Two neighboring cysteines, target side

The most distinctive feature of this site is a pair of adjacent cysteines, small and only weakly polar, that directly follow a run of lysines. They belong to the cytochrome c oxidase copper chaperone of Mesangiospermae, the flowering-plant group, a protein that helps deliver copper to the respiratory enzyme cytochrome c oxidase. The binder is a nanobody, a single antibody domain that usually meets its target through three loops, CDR1, CDR2 and CDR3. Every structure and every outcome below was computed from models of the complex, not measured. Residues are numbered sequentially along each chain as shown.

Target sequence: MGNSTSVKTEASDSAEQPAAPAPAPETKPKKKICCACPDTKKLRDDCIVQNGEDACGKFIEAHLQCLRAEGFNV

Starting nanobody: QVQLQESGGGLVQAGGSLRLSCAGSGRTEDADAFAWFRQAPGKEREFVSSIEVRPPFTVYRDSVKGRFTIARDNAANAVYLQMNSLKPEDTAVYYCAADFKDEEDDYWGQGTQVTVSS

Predicted complex (target, then binder):
């Protein structure tokens, strides 16, 4: 029986375990785009909250570069 | 319960425009992000655009930047994708997805077909 919940990456790829290993090179994304590159995402989000998006181009670009390295075509 | 329903697809000539809608119900007002994906026959599903909610921020696939615009209407519990300057390579089934940071699974709609004729 198919379920009506979202189709997603493998459940193990979304585990909340704190002991995540160092990232390996990959050609396809392992994580949801919302959740990939958490360090650069936090820096971007903190800047946007504090200063507004227009003031945060450096952090936005850093996050985009990390997403590209994770395999996102952005 | 999370349910998403796409609409607005259709047949359009190259250079034309369409606006896709994604109506949400249930817990979708608590989502952390919404996204559009598309899948052409025989190809892998690919990311098109996303809109993060807190703080608001949009991301676009490189090939659609400047042509597509994602927008969210929180009062209507809906997400939109305005597609301008459409190309035949944009032909695909377009899927809306909702993302919750504390959940491993995304929630997906059933898709709406977009066909761009040359």
């Amino acid at each position: 029986m198919g379920n009506s919940t979202s189709v997603k990456t493998e459940a193990s790829d979304s585990a909340e375990q704190p002991a995540a290993p160092a990232p390996a090179p990959e050609t396809k994304p392992k994580k949801k785009i919302c959740c990939a590159c958490p360090d650069t995402k936090k820096l971007r989000d903190d800047c946007i909250v504090q200063n507004g998006e227009d003031a945060c181009g450096k952090f936005i670009e850093a996050h985009l570069q990390c997403l590209r390295a994770e395999g996102f075509n952005v | 319960q999370v349910q998403l329903q796409e609409s607005g697809g259709g047949l359009v000539q190259a250079g034309g425009s369409l606006r896709l809608s994604c109506a949400g119900s249930g817990r979708t007002e608590d989502a952390d992000a919404f996204a559009w994906f598309r899948q052409a026959p025989g190809k892998e599903r690919e990311f098109v655009s996303s809109i993060e909610v807190r703080p608001p921020f949009t991301v676009y696939r490189d090939s659609v930047k400047g042509r597509f615009t994602i927008a969210r209407d929180n009062a209507a519990n809906a997400v939109y994708l305005q597609m301008n300057s459409l190309k035949p390579e944009d032909t695909a089934v377009y899927y809306c997805a909702a993302d919750f940071k504390d959940e491993e699974d995304d929630y997906w709609g059933q898709g709406t077909q977009v066909t761009v004729s040359s």

The cysteines are target Cys34 and Cys35, preceded by Lys32 and Ile33. Nearby helices add Lys41, Arg44 and Asp45, then a greasier stretch with Ile48, Val49 and Ile60, with Glu53 close by. In the starting model, CDR3 of the binder lay along Lys32 and Cys34, with Asp99 and Asp106 forming salt bridges to the lysine. CDR2 covered the helices: Glu52 paired with Lys41 and Arg44, while Pro55 and Phe57 packed against the hydrophobic stretch. Framework residues Phe47, Asp62 and Lys65 held the edge near target Asn73 and Val74.

The first variant carried two substitutions, phenylalanine 57 to tyrosine in CDR2 and phenylalanine 100 to glutamine in CDR3. Phe57 had packed on target Arg44, Ile48, Glu53 and Ile60; Phe100 had made a hydrogen bond to Lys32 through its backbone. Engagement of the target by this variant was predicted to wane, and the starting design remained the running best. Tyr57 kept all its neighbors but Glu53, whereas Gln100 had no steady contact. Loss of the backbone hydrogen bond may have contributed.

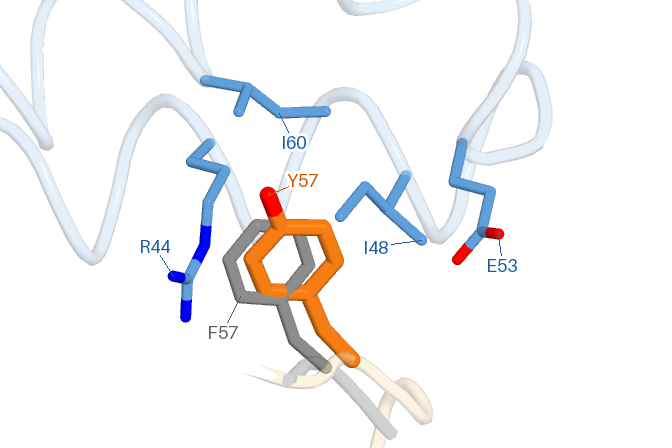
Phenylalanine 57 to tyrosine beside target Arg44, Ile48, Glu53 and Ile60, with the old side chain gray, the new one orange and the target's residues blue. These views use one predicted model apiece and draw its polar contacts as dashes; only those that persist from model to model count as bonds in the text.

The next variant combined glutamate 52 to aspartate with phenylalanine 57 to valine, both in CDR2. Glu52 had bridged target Lys41 and Arg44 despite the like charge of Asp45 nearby, and Phe57 had its four neighbors. With both substitutions in the sequence, affinity was predicted to be higher, and this variant became the running best. Asp52 preserved both salt bridges, as its retained negative charge would allow. Val57 touched only Arg44 and Ile48, and the pose shifted. Fewer contacts do not explain a gain, and the two effects cannot be separated.

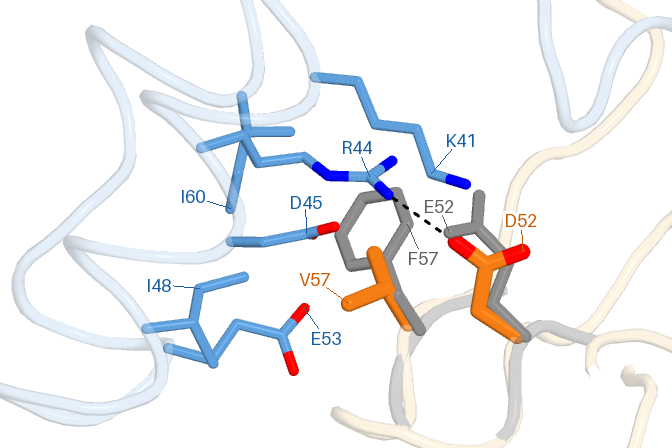
Phenylalanine 57 to valine and glutamate 52 to aspartate, with target Lys41, Arg44, Asp45, Ile48, Glu53 and Ile60.

Aspartate 32 to serine, in CDR1, was then joined to valine 57 to isoleucine. Asp32 had no steady target contact, while Val57 packed on target Arg44 and Ile48. Together, these changes within the binding region were predicted to disfavor binding strongly, so Asp32 and Val57 were retained. The model gave no pose firm enough to assign new contacts, and the cause stays open; both substitutions look mild on paper.

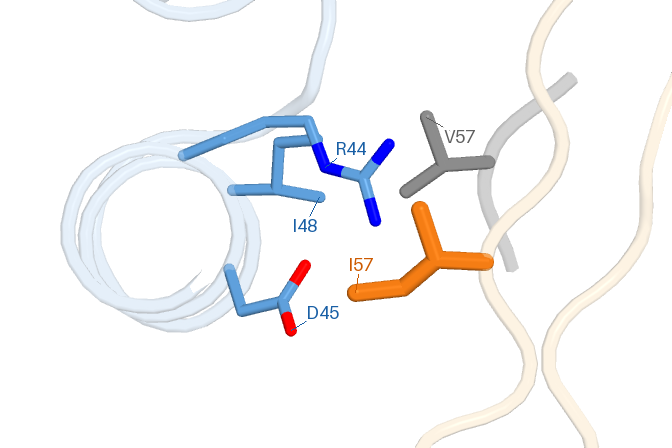
Valine 57 to isoleucine near target Arg44, Asp45 and Ile48.

Another variant paired aspartate 52 to glutamine with aspartate 99 to leucine. Asp52 held the salt bridges to target Lys41 and Arg44; Asp99, in CDR3, packed on Lys32 and Cys34 and formed a salt bridge with Lys32. When binding to the target was assessed, the variant was predicted to bind far less strongly than the running best, which was left unchanged. Its placement was too uncertain to read contacts from. Removing two negative charges opposite basic residues is a plausible reason.

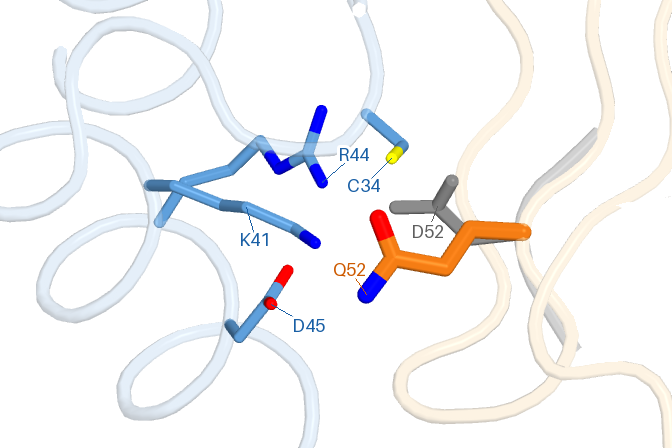
Aspartate 52 to glutamine, the variant laid onto the earlier design's pose, with target Cys34, Lys41, Arg44 and Asp45.

Aspartate 52 to glutamine was also tried with lysine 101 to glutamate. Asp52 made the same two salt bridges as before, and Lys101, in CDR3, had no steady contact. According to the prediction, this variant bound the target about as well as the running best, which was kept. Gln52 replaced the salt bridges with hydrogen bonds to target Lys41, Arg44 and Asp45, while Glu101 packed on Cys35 and formed a salt bridge with Lys41. The salt bridge between the binder's Glu44 and target Lys28 disappeared. The new charge pair at 101 may have offset the one given up at 52.

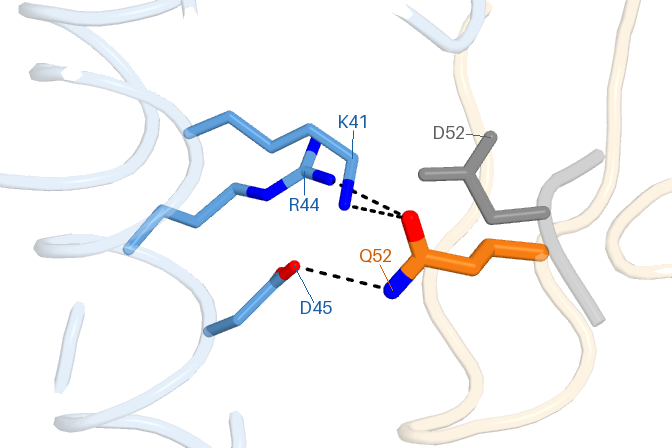
Aspartate 52 to glutamine beside target Lys41, Arg44 and Asp45.

Three substitutions came next: aspartate 52 to tryptophan, valine 59 to phenylalanine and aspartate 99 to tryptophan. The two aspartates supplied the salt bridges already described, and Val59, in CDR2, packed on target Val74. Modeling suggested that the binder lost a great deal of affinity for the target, and none of the three was carried forward. No reliable pose emerged. Large, uncharged aromatic rings cannot replace the charge of two aspartates, which probably counted against the set.

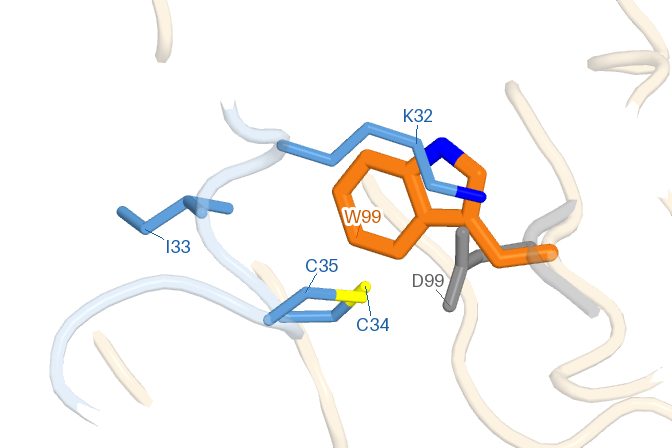
Aspartate 99 to tryptophan, the variant laid onto the earlier design's pose, with target Lys32, Ile33, Cys34 and Cys35.

In the following variant, proline 55 became leucine and aspartate 105 became leucine. Pro55, in CDR2, packed on target Asp45, Ile48 and Val49; Asp105, in CDR3, made only marginal contact with Lys32. Engagement of the target was predicted to weaken sharply, and the running best stood. Yet Leu55 kept all three neighbors and Leu105 stayed at the margin. The pose moved, costing the Glu44 salt bridge to target Lys28 and the packing of Val57 on Ile48. These local contacts do not fully account for so large a drop.

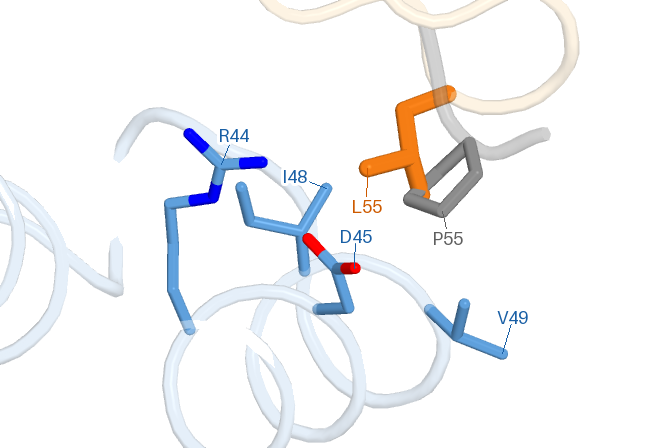
Proline 55 to leucine with target Arg44, Asp45, Ile48 and Val49.

Alanine 33 to valine, aspartate 52 to phenylalanine and phenylalanine 100 to tyrosine were tested together. Ala33, in CDR1, lay at the edge of target Cys34; Asp52 paired with Lys41 and Arg44; Phe100 gave its backbone hydrogen bond to Lys32. Once all three were in the sequence, affinity was predicted to be much lower, and the earlier residues stayed. The model did not settle on a dependable pose. Loss of the negative charge at 52 is the simplest suspect, though the other two changes cannot be cleared.

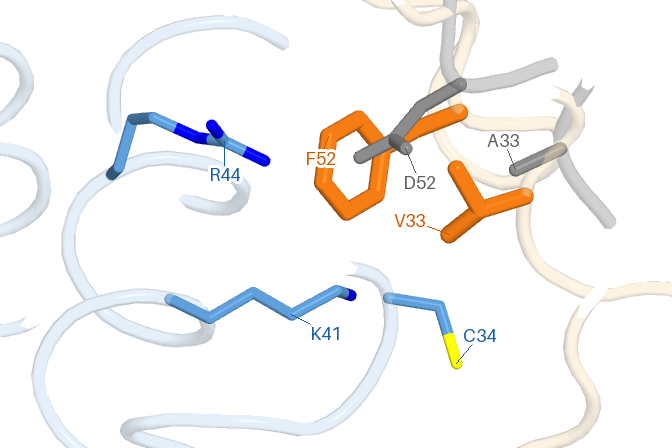
Aspartate 52 to phenylalanine and alanine 33 to valine, with target Cys34, Lys41 and Arg44.

Proline 55 to arginine was paired with aspartate 106 to serine. Pro55 packed on target Asp45, Ile48 and Val49, and Asp106, in CDR3, formed a salt bridge with Lys32. This pair within the binding region was predicted to disfavor binding heavily, leaving the running best in place. Contacts could not be assigned with any assurance. Serine has no charge with which to answer the lysine, a likely handicap, but the arginine may have been at fault as well.

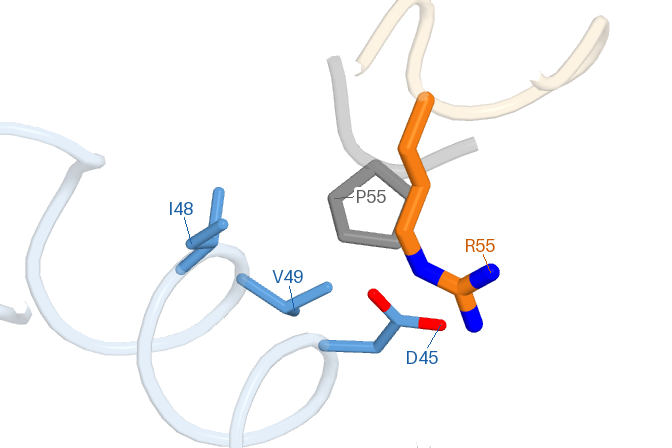
Proline 55 to arginine near target Asp45, Ile48 and Val49.

Two CDR3 substitutions followed, phenylalanine 100 to serine and aspartate 105 to threonine. Phe100 contributed its backbone hydrogen bond to target Lys32, and Asp105 only grazed the same lysine. In the assessment of binding, the variant was predicted to bind less strongly than the running best, and both old residues were kept. Neither Ser100 nor Thr105 had a steady contact with the target. As with glutamine at 100, the missing backbone hydrogen bond offers a reasonable explanation.

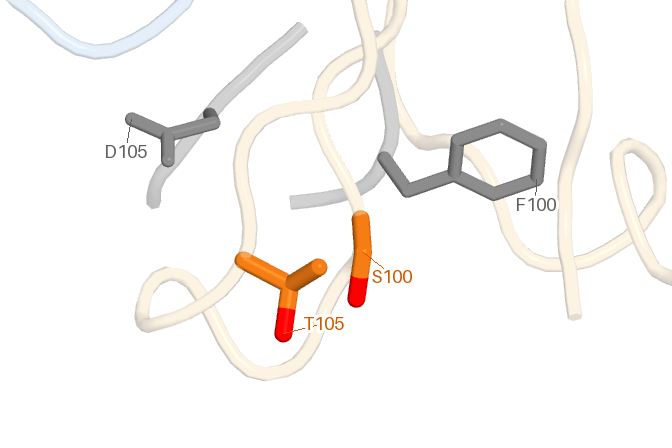
Phenylalanine 100 to serine and aspartate 105 to threonine, with no target residue close enough to be drawn.

Valine 57 to aspartate was then combined with glutamate 103 to isoleucine. Val57 packed on target Arg44 and Ile48, while Glu103, in CDR3, made a backbone hydrogen bond to Lys32. According to the prediction, this variant bound the target far worse than the running best, so neither change was adopted. Asp57 gained a salt bridge with Arg44 but sat close to the like charge of Glu53. Ile103 kept its backbone hydrogen bond, and the Glu44 salt bridge to Lys28 was lost. Repulsion from Glu53 may have outweighed the new charge pair.

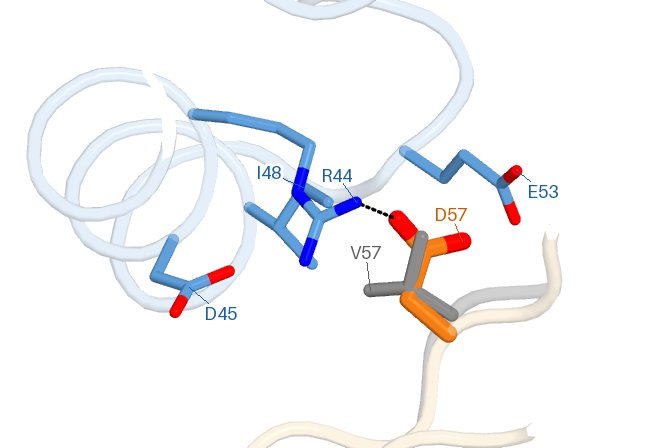
Valine 57 to aspartate with target Arg44, Asp45, Ile48 and Glu53.

The next set was aspartate 32 to alanine, valine 57 to phenylalanine and glutamate 104 to aspartate. Asp32 had no steady contact, Val57 packed on target Arg44 and Ile48, and Glu104, in CDR3, lay at the fringe of Lys32. Modeling suggested that the binder lost much of its affinity for the target, and the running best was unchanged. Phe57 regained Glu53 and Ile60 as neighbors, Ala32 and Asp104 changed little, and Asp105 gained a backbone hydrogen bond to Lys32. However, the salt bridges from Asp99 to Lys32 and from Glu44 to Lys28 vanished. The lost charge pairing at Lys32 may have mattered more than the added packing.

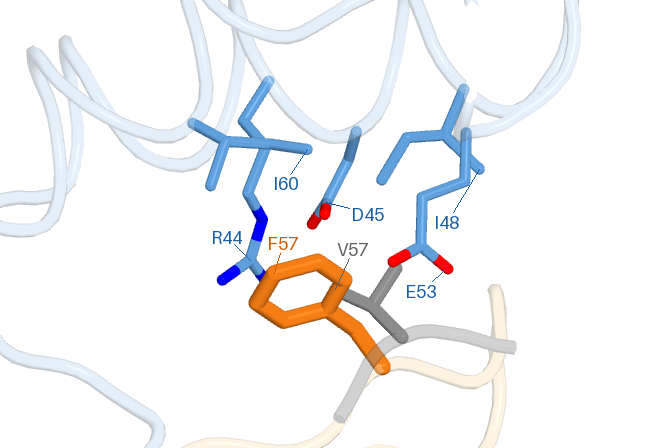
Valine 57 to phenylalanine with target Arg44, Asp45, Ile48, Glu53 and Ile60.

Aspartate 32 to serine and valine 57 to isoleucine returned, this time with aspartate 99 to leucine. Asp32 had no steady contact, Val57 touched target Arg44 and Ile48, and Asp99 packed on Lys32 and Cys34 with a salt bridge to the lysine. Engagement of the target was predicted to intensify, and the variant, with all three substitutions, became the running best. In a shifted pose, Ser32 and Leu99 both packed on Cys34, and Ile57 reached Arg44, Ile48, Glu53 and Ile60. The Glu44 salt bridge was absent. Since the first two changes had fared badly without the third, leucine 99 appears to have made the difference in this setting, plausibly by offering the cysteine a nonpolar partner.

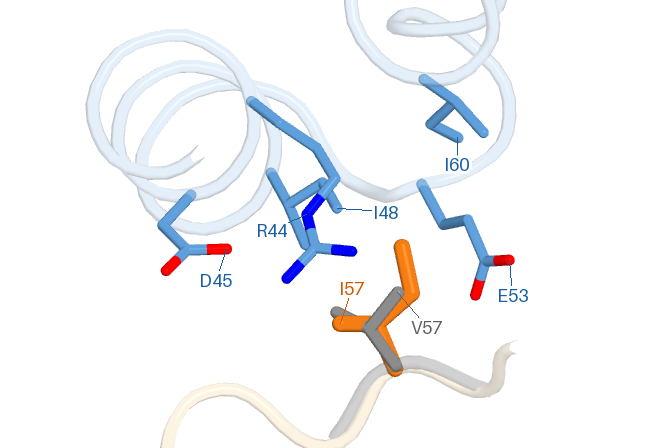
Valine 57 to isoleucine beside target Arg44, Asp45, Ile48, Glu53 and Ile60.

From this new running best, serine 32 was returned to aspartate, aspartate 102 became leucine and glutamate 104 became aspartate. Ser32 packed on target Cys34, Asp102 lay lightly against Lys32 and Cys35, and Glu104 made a backbone hydrogen bond to Lys32. With these substitutions in the sequence, affinity was predicted to be lower, and Ser32, Asp102 and Glu104 were kept. Asp32 and Leu102 had no steady contact, and Asp104 retained only a slight touch on Lys32. The pose shifted, and Ile57 exchanged Glu53 and Ile60 for Asp45, while Pro55 left Ile48. Weaker packing on the hydrophobic stretch probably contributed.

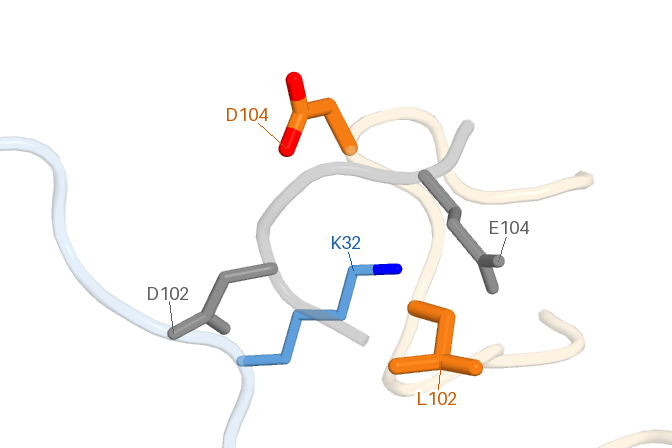
Glutamate 104 to aspartate and aspartate 102 to leucine, the old binder laid onto the new pose, with target Lys32.

Proline 55 to methionine, isoleucine 57 to glycine and aspartate 106 to phenylalanine formed another variant. Pro55 packed on target Asp45, Ile48 and Val49; Ile57 covered Arg44, Ile48, Glu53 and Ile60; Asp106 packed on Lys32 and formed a salt bridge with it. The combination was predicted to disfavor binding to the target by a wide margin, and the running best was retained. The pose was too uncertain for contacts to be listed. Glycine has no side chain to cover the isoleucines, and phenylalanine no charge for the lysine; either could have contributed.

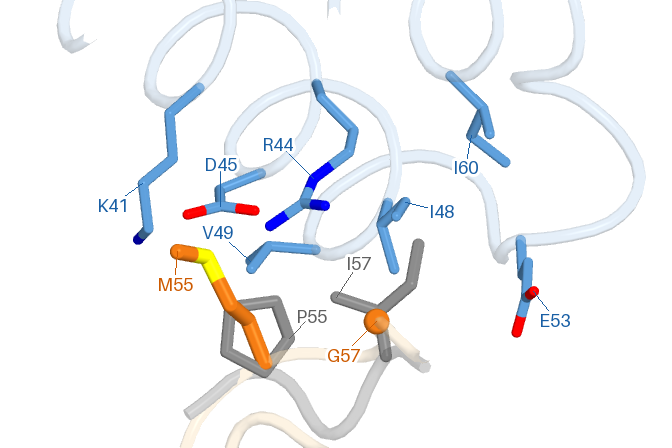
Isoleucine 57 to glycine and proline 55 to methionine, the variant laid onto the earlier design's pose, with target Lys41, Arg44, Asp45, Ile48, Val49, Glu53 and Ile60.

Alanine 33 to glycine, serine 50 to valine and aspartate 106 to glutamine were introduced together. Ala33 lay at the edge of target Cys34, Ser50, in CDR2, at the edge of Ile33, and Asp106 held its salt bridge to Lys32. Judged on binding to the target, the variant was predicted to bind far less strongly than the running best, which went forward unaltered. None of the three new residues had a steady contact. The pose moved, Ser32 left Cys34 and the backbone hydrogen bond of Phe100 was lost, although Asp62 now packed on Val74. Glutamine's lack of charge opposite Lys32 is a likely part of the cause.

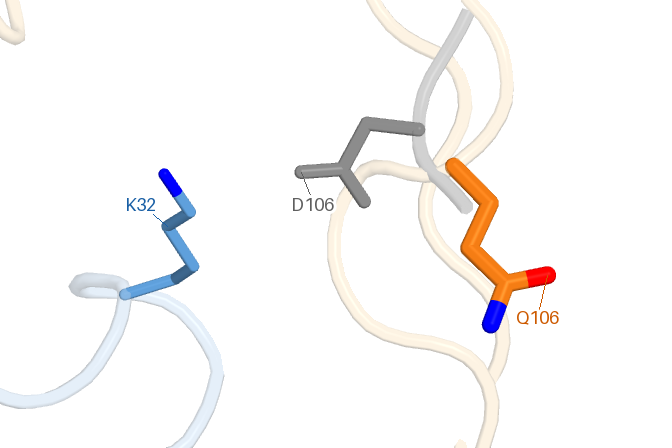
Aspartate 106 to glutamine near target Lys32.

Two substitutions to glycine were then examined, serine 50 and aspartate 102. Both old residues made only light contact, Ser50 with target Ile33 and Asp102 with Lys32 and Cys35. According to the prediction, the double variant bound the target far worse than the running best, and neither glycine was kept. No trustworthy pose was obtained. Such slight contacts do not explain so large a loss; glycine's added backbone flexibility is one possibility.

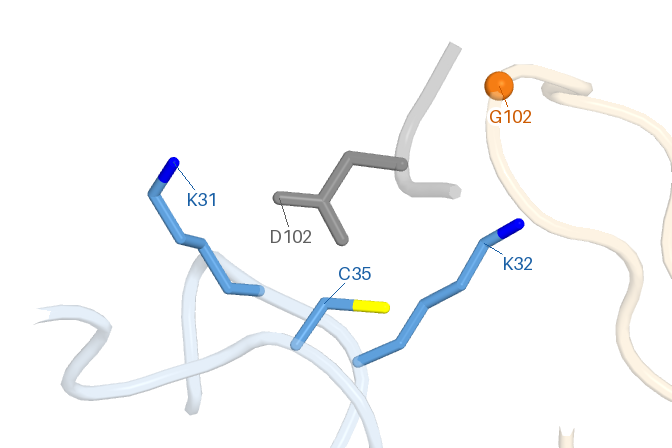
Aspartate 102 to glycine, the variant laid onto the earlier design's pose, with target Lys31, Lys32 and Cys35.

Alanine 33 to leucine was next combined with lysine 101 to glutamate. Ala33 barely reached target Cys34, and Lys101 lay lightly against Lys32 and Cys35. Modeling suggested that the binder gained affinity for the target, and with both substitutions it became the running best. Leu33 packed on Cys34, taking over from Ser32, while Glu101 packed on Cys35 and formed a salt bridge with Lys41. Glu44 recovered its salt bridge to Lys28, and Lys65 its side-chain hydrogen bond to the backbone of Val74. Replacing a positive charge with a negative one in such a basic neighborhood probably helped, though leucine 33 may share the credit.

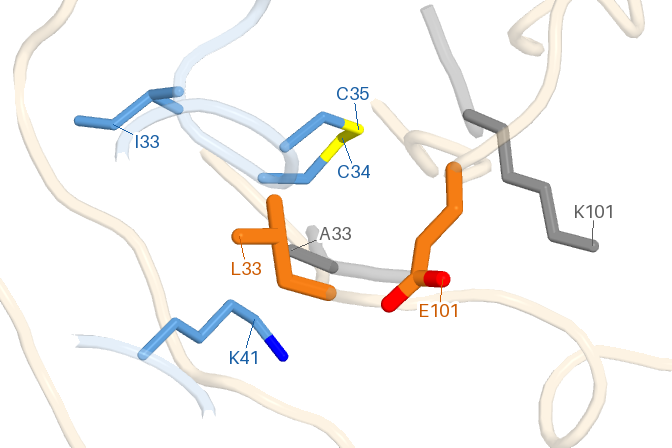
Lysine 101 to glutamate and alanine 33 to leucine, with target Ile33, Cys34, Cys35 and Lys41.

Leucine 33 to methionine was tried with isoleucine 57 to phenylalanine. Leu33 packed on target Cys34, and Ile57 on Arg44, Ile48, Glu53 and Ile60. Engagement of the target was predicted to decline, and Leu33 and Ile57 were retained. Met33 touched Ile33 as well as Cys34, Phe57 kept all four neighbors, and the binder's Arg61 packed on Asn73. The contacts, if anything more numerous, do not explain the result.

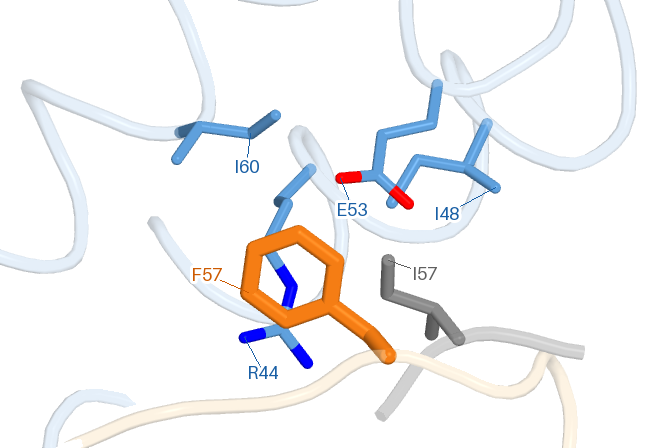
Isoleucine 57 to phenylalanine beside target Arg44, Ile48, Glu53 and Ile60.

The overall best was therefore the variant that introduced leucine 33 and glutamate 101. Relative to the starting nanobody it carried Ser32, Leu33, Asp52, Ile57, Leu99 and Glu101, and its predicted binding was far better.

Final nanobody: QVQLQESGGGLVQAGGSLRLSCAGSGRTEDASLFAWFRQAPGKEREFVSSIDVRPPITVYRDSVKGRFTIARDNAANAVYLQMNSLKPEDTAVYYCAALFEDEEDDYWGQGTQVTVSS

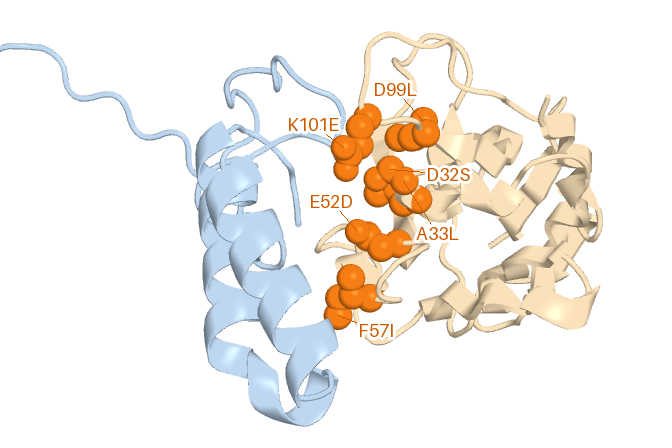
The whole final complex, with the target pale blue, the binder pale orange and the side chains that differ from the start shown as orange spheres.

What this target wants from a binder, as far as the predictions go, is negative charge for its basic residues and compact nonpolar side chains for its cysteine and isoleucines. At position 106 the predictions favor aspartate, facing target Lys32; serine, phenylalanine and glutamine all came with large losses, always in company. At 52 they favor a short acid for Arg44. Glutamine was tolerated once, alongside glutamate 101, and aromatic residues fared badly in combinations. Glutamate suits 101, where it can reach Lys41.

Around Cys34, leucine is favored at 33 and 99, although leucine 99 did poorly when glutamine replaced Asp52. At 57, isoleucine is the best supported choice: tyrosine, phenylalanine, aspartate and glycine all appeared in weaker variants, and valine served well until isoleucine arrived with leucine 99. Proline 55 is best left alone, since leucine, arginine and methionine each accompanied a large loss. So is phenylalanine 100, whose backbone hydrogen bond to Lys32 disappeared with glutamine or serine. Serine 32 remains uncertain, having succeeded only alongside other changes. Above all, the predictions advise against giving up acids that face the lysines and arginine without a replacement, and against judging a substitution by its number of contacts alone.